Designing a small binder for a hexapeptide transferase family protein

The target is a hexapeptide transferase family protein from the Erythrobacter/Porphyrobacter group. All structures and binding effects here are model predictions, so experiments might show something different.

Target sequence: MLIAIRKRLYLAFAAIRRQYLRSVWGMDIGKGVLISGKAFLDYTHPKGIHIGDHTIITPGARIFAHDFVGAHHDDTRIGKCCFIGANVVVTAGVTIGDHCVIAAGSIVNGHVPDRSMVAGNPARIVKTGINTGHHGRMVAWAEGRIDEPAQTLHGTTAPKPLNGPQHTQTSD

Starting binder: DDDEELLEEFLELFEEHEELFREFFERFIENDGDDDEPLIEFLKKLGDSTKNPRRMLRVMAMFAEFFLFYFDF

Backbone model:
């Protein structure tokens, strides 16, 4: 009972914050998006922040939409049903597709295709063809399968870098 | 302290508009939080019934920020 009440209070205040970010700051925040109170959004170019429906931004994550060194603003896009792990950095101008999982501590400085799991600094693609529900919950975990050749998971294979080095296929 | 003042301002809004808050919480429980429309409608009604809609939105936003910081998922 207390867990259910706390969850509903959290969701209510999360919805208030979404509306505040949209109305006052002009951020493009989808429905059902959860943004940790300990995450950082770039208020220098708030209209460059785009987060799709049912994505979760977890504690310590930092989403940028301006490049101070290059002295310009960019649109940073995160798709629907993504999980943005703790302390992730998404640099300005990055596009993260739908149904992506960004592992905690990753530095995302390149575009992430739909249905990708990425990790590292700089982030590399670890797995493709993943499927997620709301807030990036892996559907395959619940059902024991995914709609990608999950069999390549035998491949503790080295992750692909985000910038696409197709020449690296190693087992670890 | 500042957190106590924020709580007092939020409670003042709640007491002044208790029926709107009650209606919202009842609908929100049924909605499971997936749809923002009940909240948007509630905030609009709350803004229409308050003398200072900007202050209302600020208090609501600040309290939401406070709550989400300390009671994170």

The 73-residue starting design lays three helices against the target helix running from Arg6 to Val24. Binder Phe10, Phe63, Ala64, Phe67 and Leu68 surround target Phe13. Binder Asp36 forms salt bridges with target Arg18 and Arg22, and binder Glu65 with target Arg17, while the binder's tail reaches the loop around target Ser36. Each mutation alters the incumbent, the best binder so far.

Mutant 1. Would you expect asparagine in place of Asp34, with methionine in place of Leu68, to hurt the interaction? Prediction: Yes, it likely does. The binder's loop residue 34 rested against target His54, but the uncharged asparagine only grazes it and His134. In the third helix, methionine keeps leucine's target partners, Tyr10, Phe13, Ala14 and Arg17. Either mutation could be responsible.

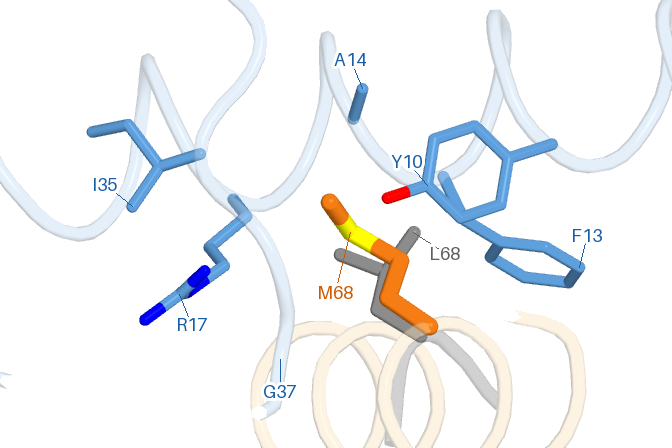
Methionine in place of Leu68 near target Tyr10, Phe13, Ala14 and Arg17, with the old side chain gray, the new one orange and target residues blue. The close-ups each come from a single predicted structure, whose polar contacts are dashed; the text follows the consensus of the predictions, so the two can differ.

Mutant 2. Does methionine in place of Leu68, with glutamate in place of Asp72, weaken predicted binding? Prediction: Yes, it does. Methionine loses touch with target Arg17. In the tail, glutamate keeps the hydrogen bond to target Ser36 but trades one to Tyr10 for one to the Gly37 backbone. Binder Phe73 also leaves target Ser36 and Thr58. The two mutations' effects cannot be separated here.

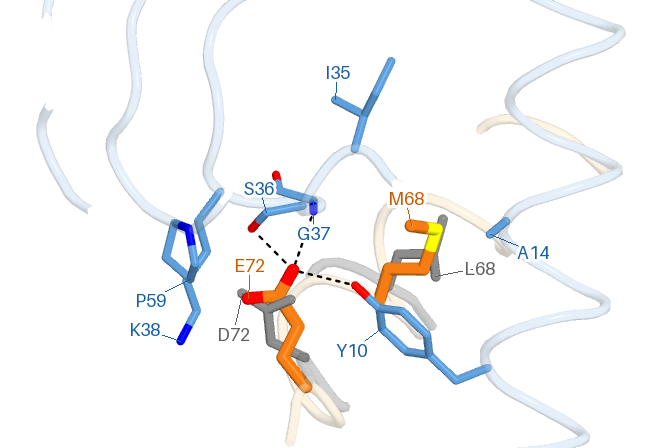
Methionine in place of Leu68 and glutamate in place of Asp72, near target Tyr10, Ala14, Ser36 and Gly37.

Mutant 3. With tyrosine in place of Phe10 and tryptophan in place of Ala64, is the modelled binder stronger or weaker than the incumbent? Prediction: Much weaker. Both original residues touch target Phe13, and Ala64 also meets Ile16. The mutant has no reliable bound structure. Tryptophan may crowd a space suited to alanine, though the tyrosine could also contribute.

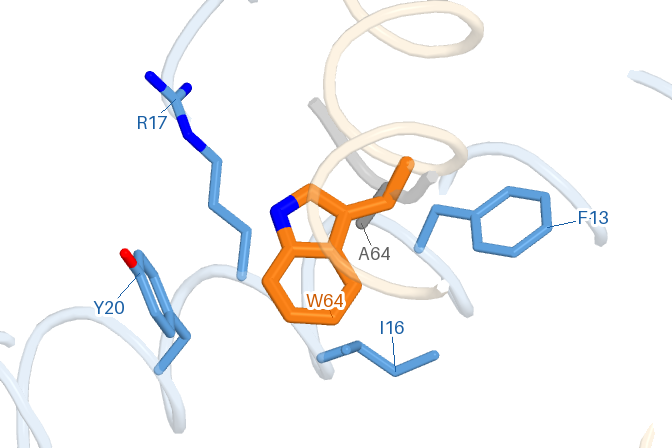
Tryptophan in place of Ala64, near target Phe13, Ile16, Arg17 and Tyr20.

Mutant 4. Is tryptophan in place of Phe10 expected to hurt the interaction? Prediction: Yes, it probably does. Phenylalanine reaches from the binder's first helix to target Phe13, whereas tryptophan makes no consistent target contact. The larger ring may fit this spot poorly.

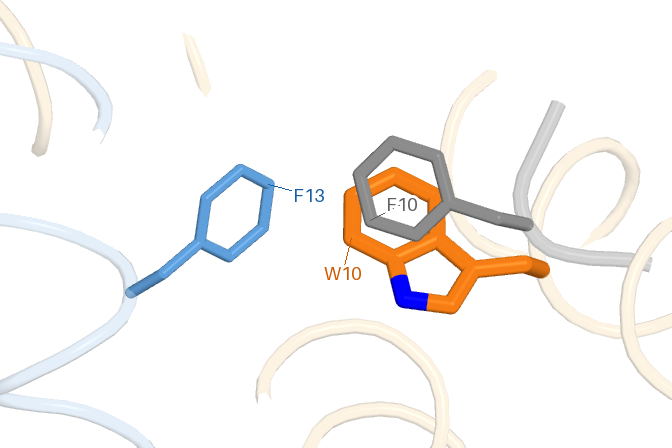
Tryptophan in place of Phe10, near target Phe13.

Mutant 5. Does proline in place of Leu39 weaken predicted binding? Prediction: No, binding looks about the same. Leucine covers target Ala15 and Ile16, while proline keeps only Ala15. Binder Ala64 also loses target Ile16, but binder Phe24 picks it up, perhaps compensating. Proline often disrupts helices but may be tolerated this early in the second helix. Leucine stays.

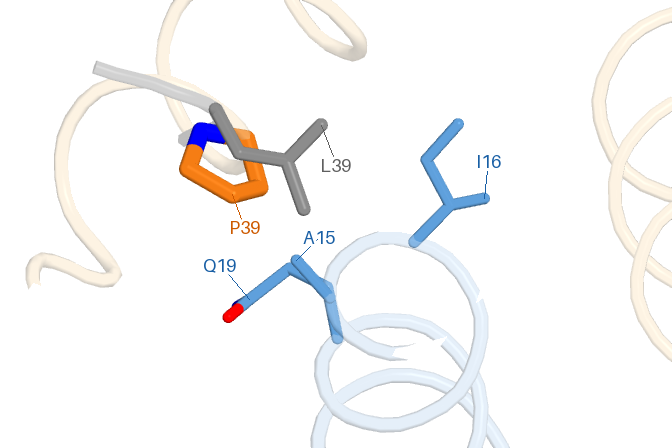
Proline in place of Leu39, near target Ala15, Ile16 and Gln19.

Mutant 6. Does tyrosine in place of Asp36 make a stronger or weaker predicted binder than the incumbent? Prediction: A far weaker one. Aspartate, in the second helix, pairs with target Arg18 and Arg22. No trustworthy placement emerges for the mutant, plausibly because a bulky, neutral ring cannot replace those salt bridges.

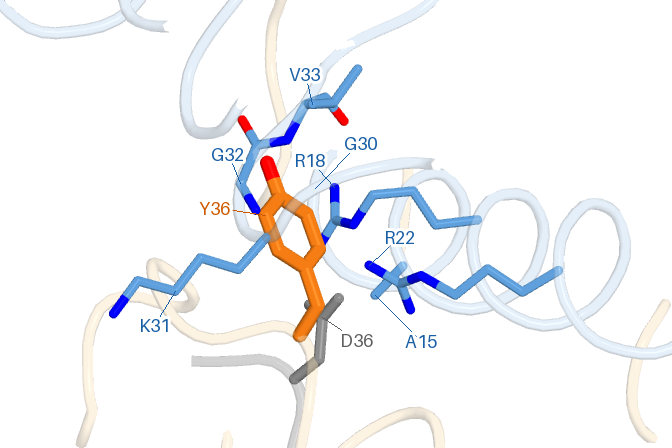
Tyrosine in place of Asp36, overlaid on the earlier design's pose near target Arg18, Arg22 and Lys31.

Mutant 7. Would you expect methionine in place of Phe67 to hurt the interaction? Prediction: Yes, it likely does. The ring, on the third helix, spans target Leu9, Tyr10 and Phe13. Methionine retains only Phe13, which binder Phe10 stops touching. A slender chain seems to cover this hydrophobic patch less well.

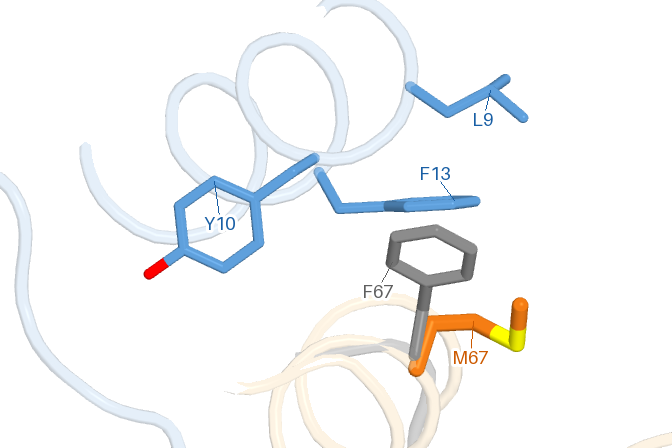
Methionine in place of Phe67, near target Leu9, Tyr10 and Phe13.

Mutant 8. Does glutamine in place of Phe28 weaken predicted binding? Prediction: No, it strengthens it. Glutamine keeps the first helix's contacts with target Leu11 and Ala12. Nearby, binder Phe24 gains target Ile16, binder Ile29 reaches target Lys7, and binder Asp32 forms a salt bridge with that lysine. The slimmer, polar side chain may let its neighbours settle closer. This mutant becomes the incumbent.

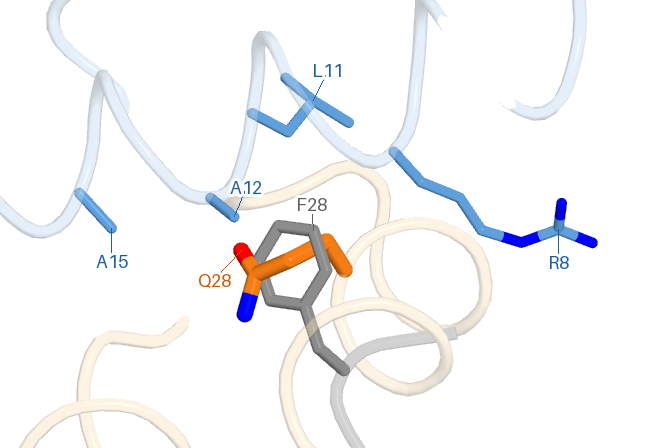
Glutamine in place of Phe28, near target Arg8, Leu11, Ala12 and Ala15.

Mutant 9. With aspartate in place of Glu37, is the modelled binder stronger or weaker than the incumbent? Prediction: Weaker. Neither side chain consistently touches the target. Binder Leu43 gains target Gln19 while binder Met60 loses target Ile16, which leaves the result largely unexplained. Aspartate's lower helix propensity might unsettle the second helix.

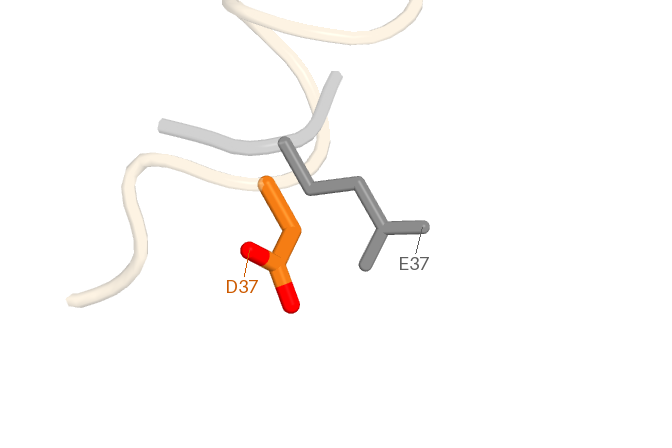
Aspartate in place of Glu37, with no target residue close enough to draw.

Mutant 10. Is arginine in place of Phe69 expected to hurt the interaction? Prediction: No, it probably stays about the same. Phenylalanine, late in the third helix, leans on target Lys38, whereas arginine only brushes Gly37 and Lys38. This contact appears to matter little. Phenylalanine stays.

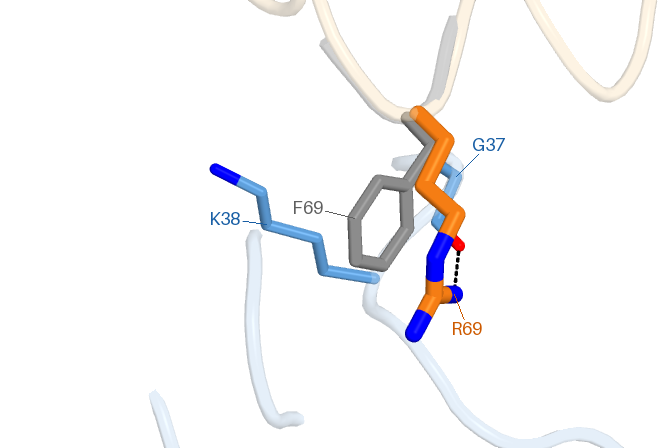
Arginine in place of Phe69, near target Gly37 and Lys38.

Mutant 11. Does arginine in place of Met62, with glutamate in place of Asp72, weaken predicted binding? Prediction: No, it improves it. Position 62 has no lasting target contact before or after. Glutamate preserves the hydrogen bonds to target Arg6 and Ser36, loses the one to Gly37, and packs against Pro59 instead of Ser36. Binder Phe73 gains target Leu34. Neither mutation can be credited alone, and both enter the incumbent.

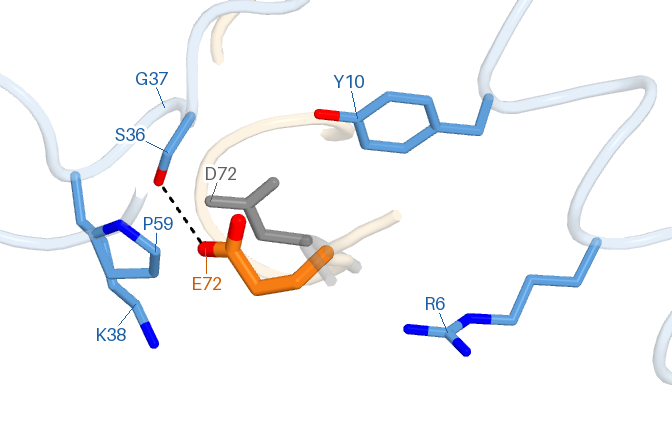
Glutamate in place of Asp72, near target Arg6, Ser36, Gly37 and Pro59.

Mutant 12. In this background, does methionine in place of Phe67 give a stronger or weaker predicted binder than the incumbent? Prediction: Much weaker. Without the ring across target Leu9, Tyr10 and Phe13, no dependable bound structure emerges. As in mutant 7, the patch seems to prefer a broad aromatic face.

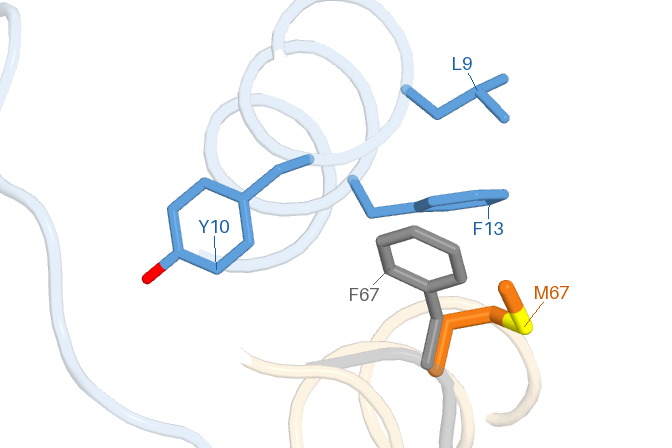
Methionine in place of Phe67, beside target Leu9, Tyr10 and Phe13.

Mutant 13. Would you expect glycine in place of Ala61 to hurt the interaction? Prediction: No, it should help. Alanine sits against target Tyr20, while glycine only skims Ile16 and Tyr20. Binder Asp34, Asp36 and Leu43 gain target His134, Lys31 and Gln19, respectively, while binder Leu39, Phe67 and Leu68 lose target Gln19, Tyr10 and Ala14. Removing the methyl group may let the third helix reseat, though these exchanges offer no clear explanation. Glycine joins the incumbent.

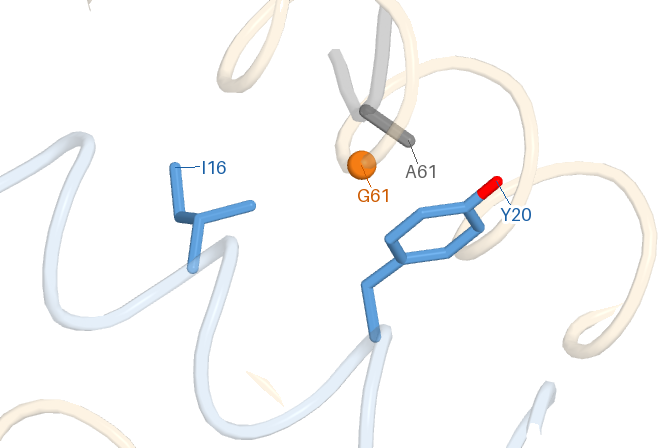
Glycine in place of Ala61, near target Ile16 and Tyr20.

Mutant 14. Does methionine in place of Leu68, on its own, weaken predicted binding? Prediction: Yes, it does. Methionine keeps target Tyr10, Phe13 and Arg17 and adds Ala14. Despite some gains elsewhere, binder Phe25 and Glu26 lose target Arg8, and binder Gln28 loses target Leu11. Branched leucine may fit better, which could also partly explain mutants 1 and 2.

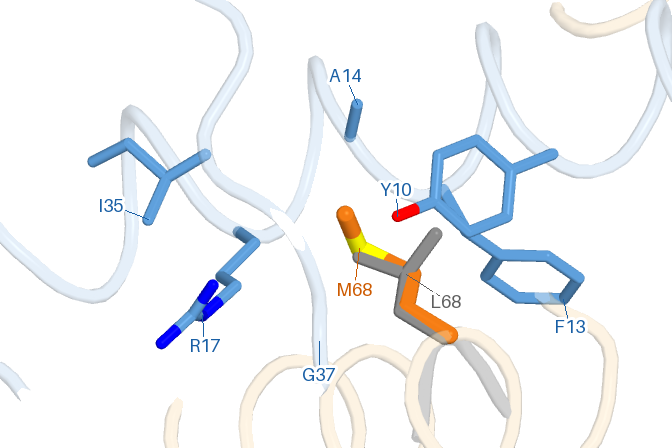
Methionine in place of Leu68, near target Tyr10, Phe13, Ala14 and Arg17.

Mutant 15. With arginine in place of Glu65, is the modelled binder stronger or weaker than the incumbent? Prediction: Far weaker. From the third helix, glutamate forms a salt bridge with target Arg17, lies against Tyr20 and hydrogen bonds to Tyr43. Arginine keeps only packing against Arg17, bringing two positive charges together. Repulsion and the lost bonds probably account for the drop.

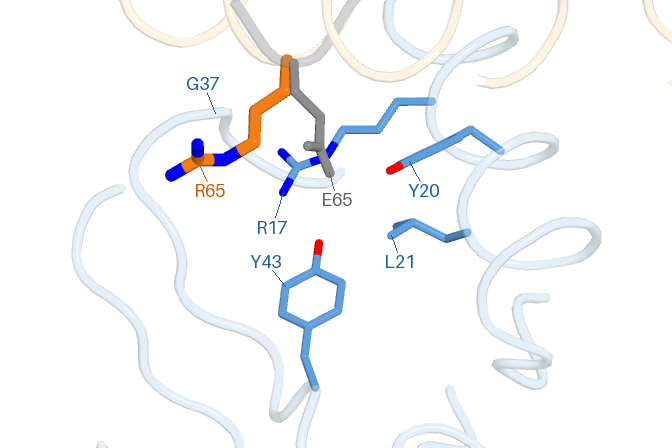
Arginine in place of Glu65, near target Arg17, Tyr20 and Tyr43.

Mutant 16. Is glutamate in place of Asp36 expected to hurt the interaction? Prediction: No, it is about on par. Both acids bridge target Arg18 and Arg22 and touch Lys31, although binder Glu26 and Asp32 lose their salt bridges in the mutant. Together with mutant 6, this suggests that negative charge matters more here than exact length. Aspartate stays.

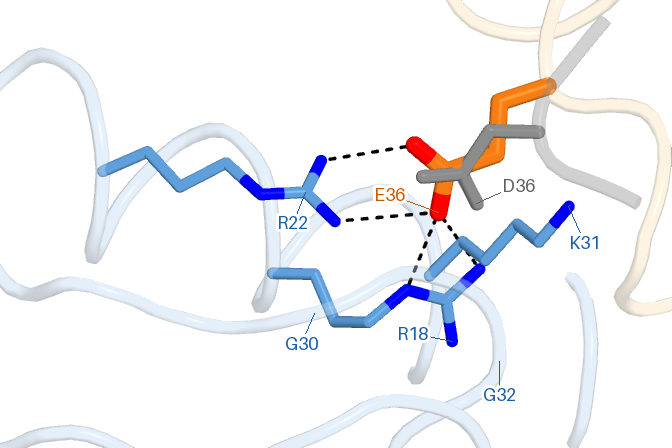
Glutamate in place of Asp36, near target Arg18, Arg22 and Lys31.

The best design is mutant 13, which carries Gln28, Gly61, Arg62 and Glu72. It has a confidently modelled interface and is predicted to bind far better than the starting design.

Final binder: DDDEELLEEFLELFEEHEELFREFFERQIENDGDDDEPLIEFLKKLGDSTKNPRRMLRVMGRFAEFFLFYFEF

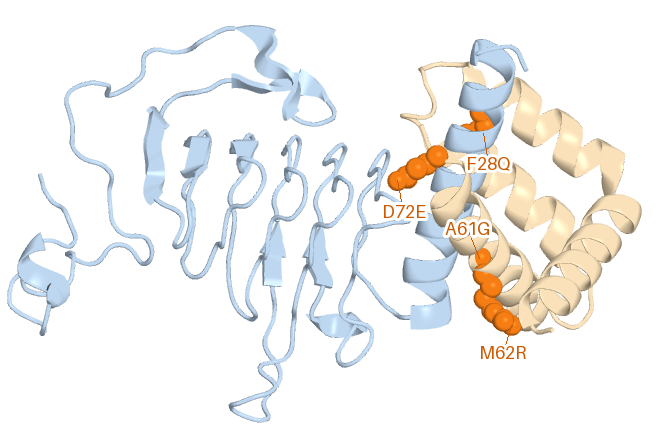
The whole final complex, with the target pale blue, the binder pale orange and side chains that differ from the start as orange spheres.

For this target, the predictions favor hydrophobic packing around its Phe13, supplied by binder Phe10, Phe67 and Leu68, with a small residue probably best at 64. They favor acids at binder 36, facing target Arg18 and Arg22, and at 65, facing target Arg17. Glutamine at 28 and glycine at 61 each help, while Arg62 and Glu72 are supported only as a pair. Binder positions 39 and 69 tolerate the replacements tried. The predictions argue against methionine at 67 or 68, tryptophan at 10, aspartate at 37 and, especially, tyrosine at 36 or a positive charge at 65.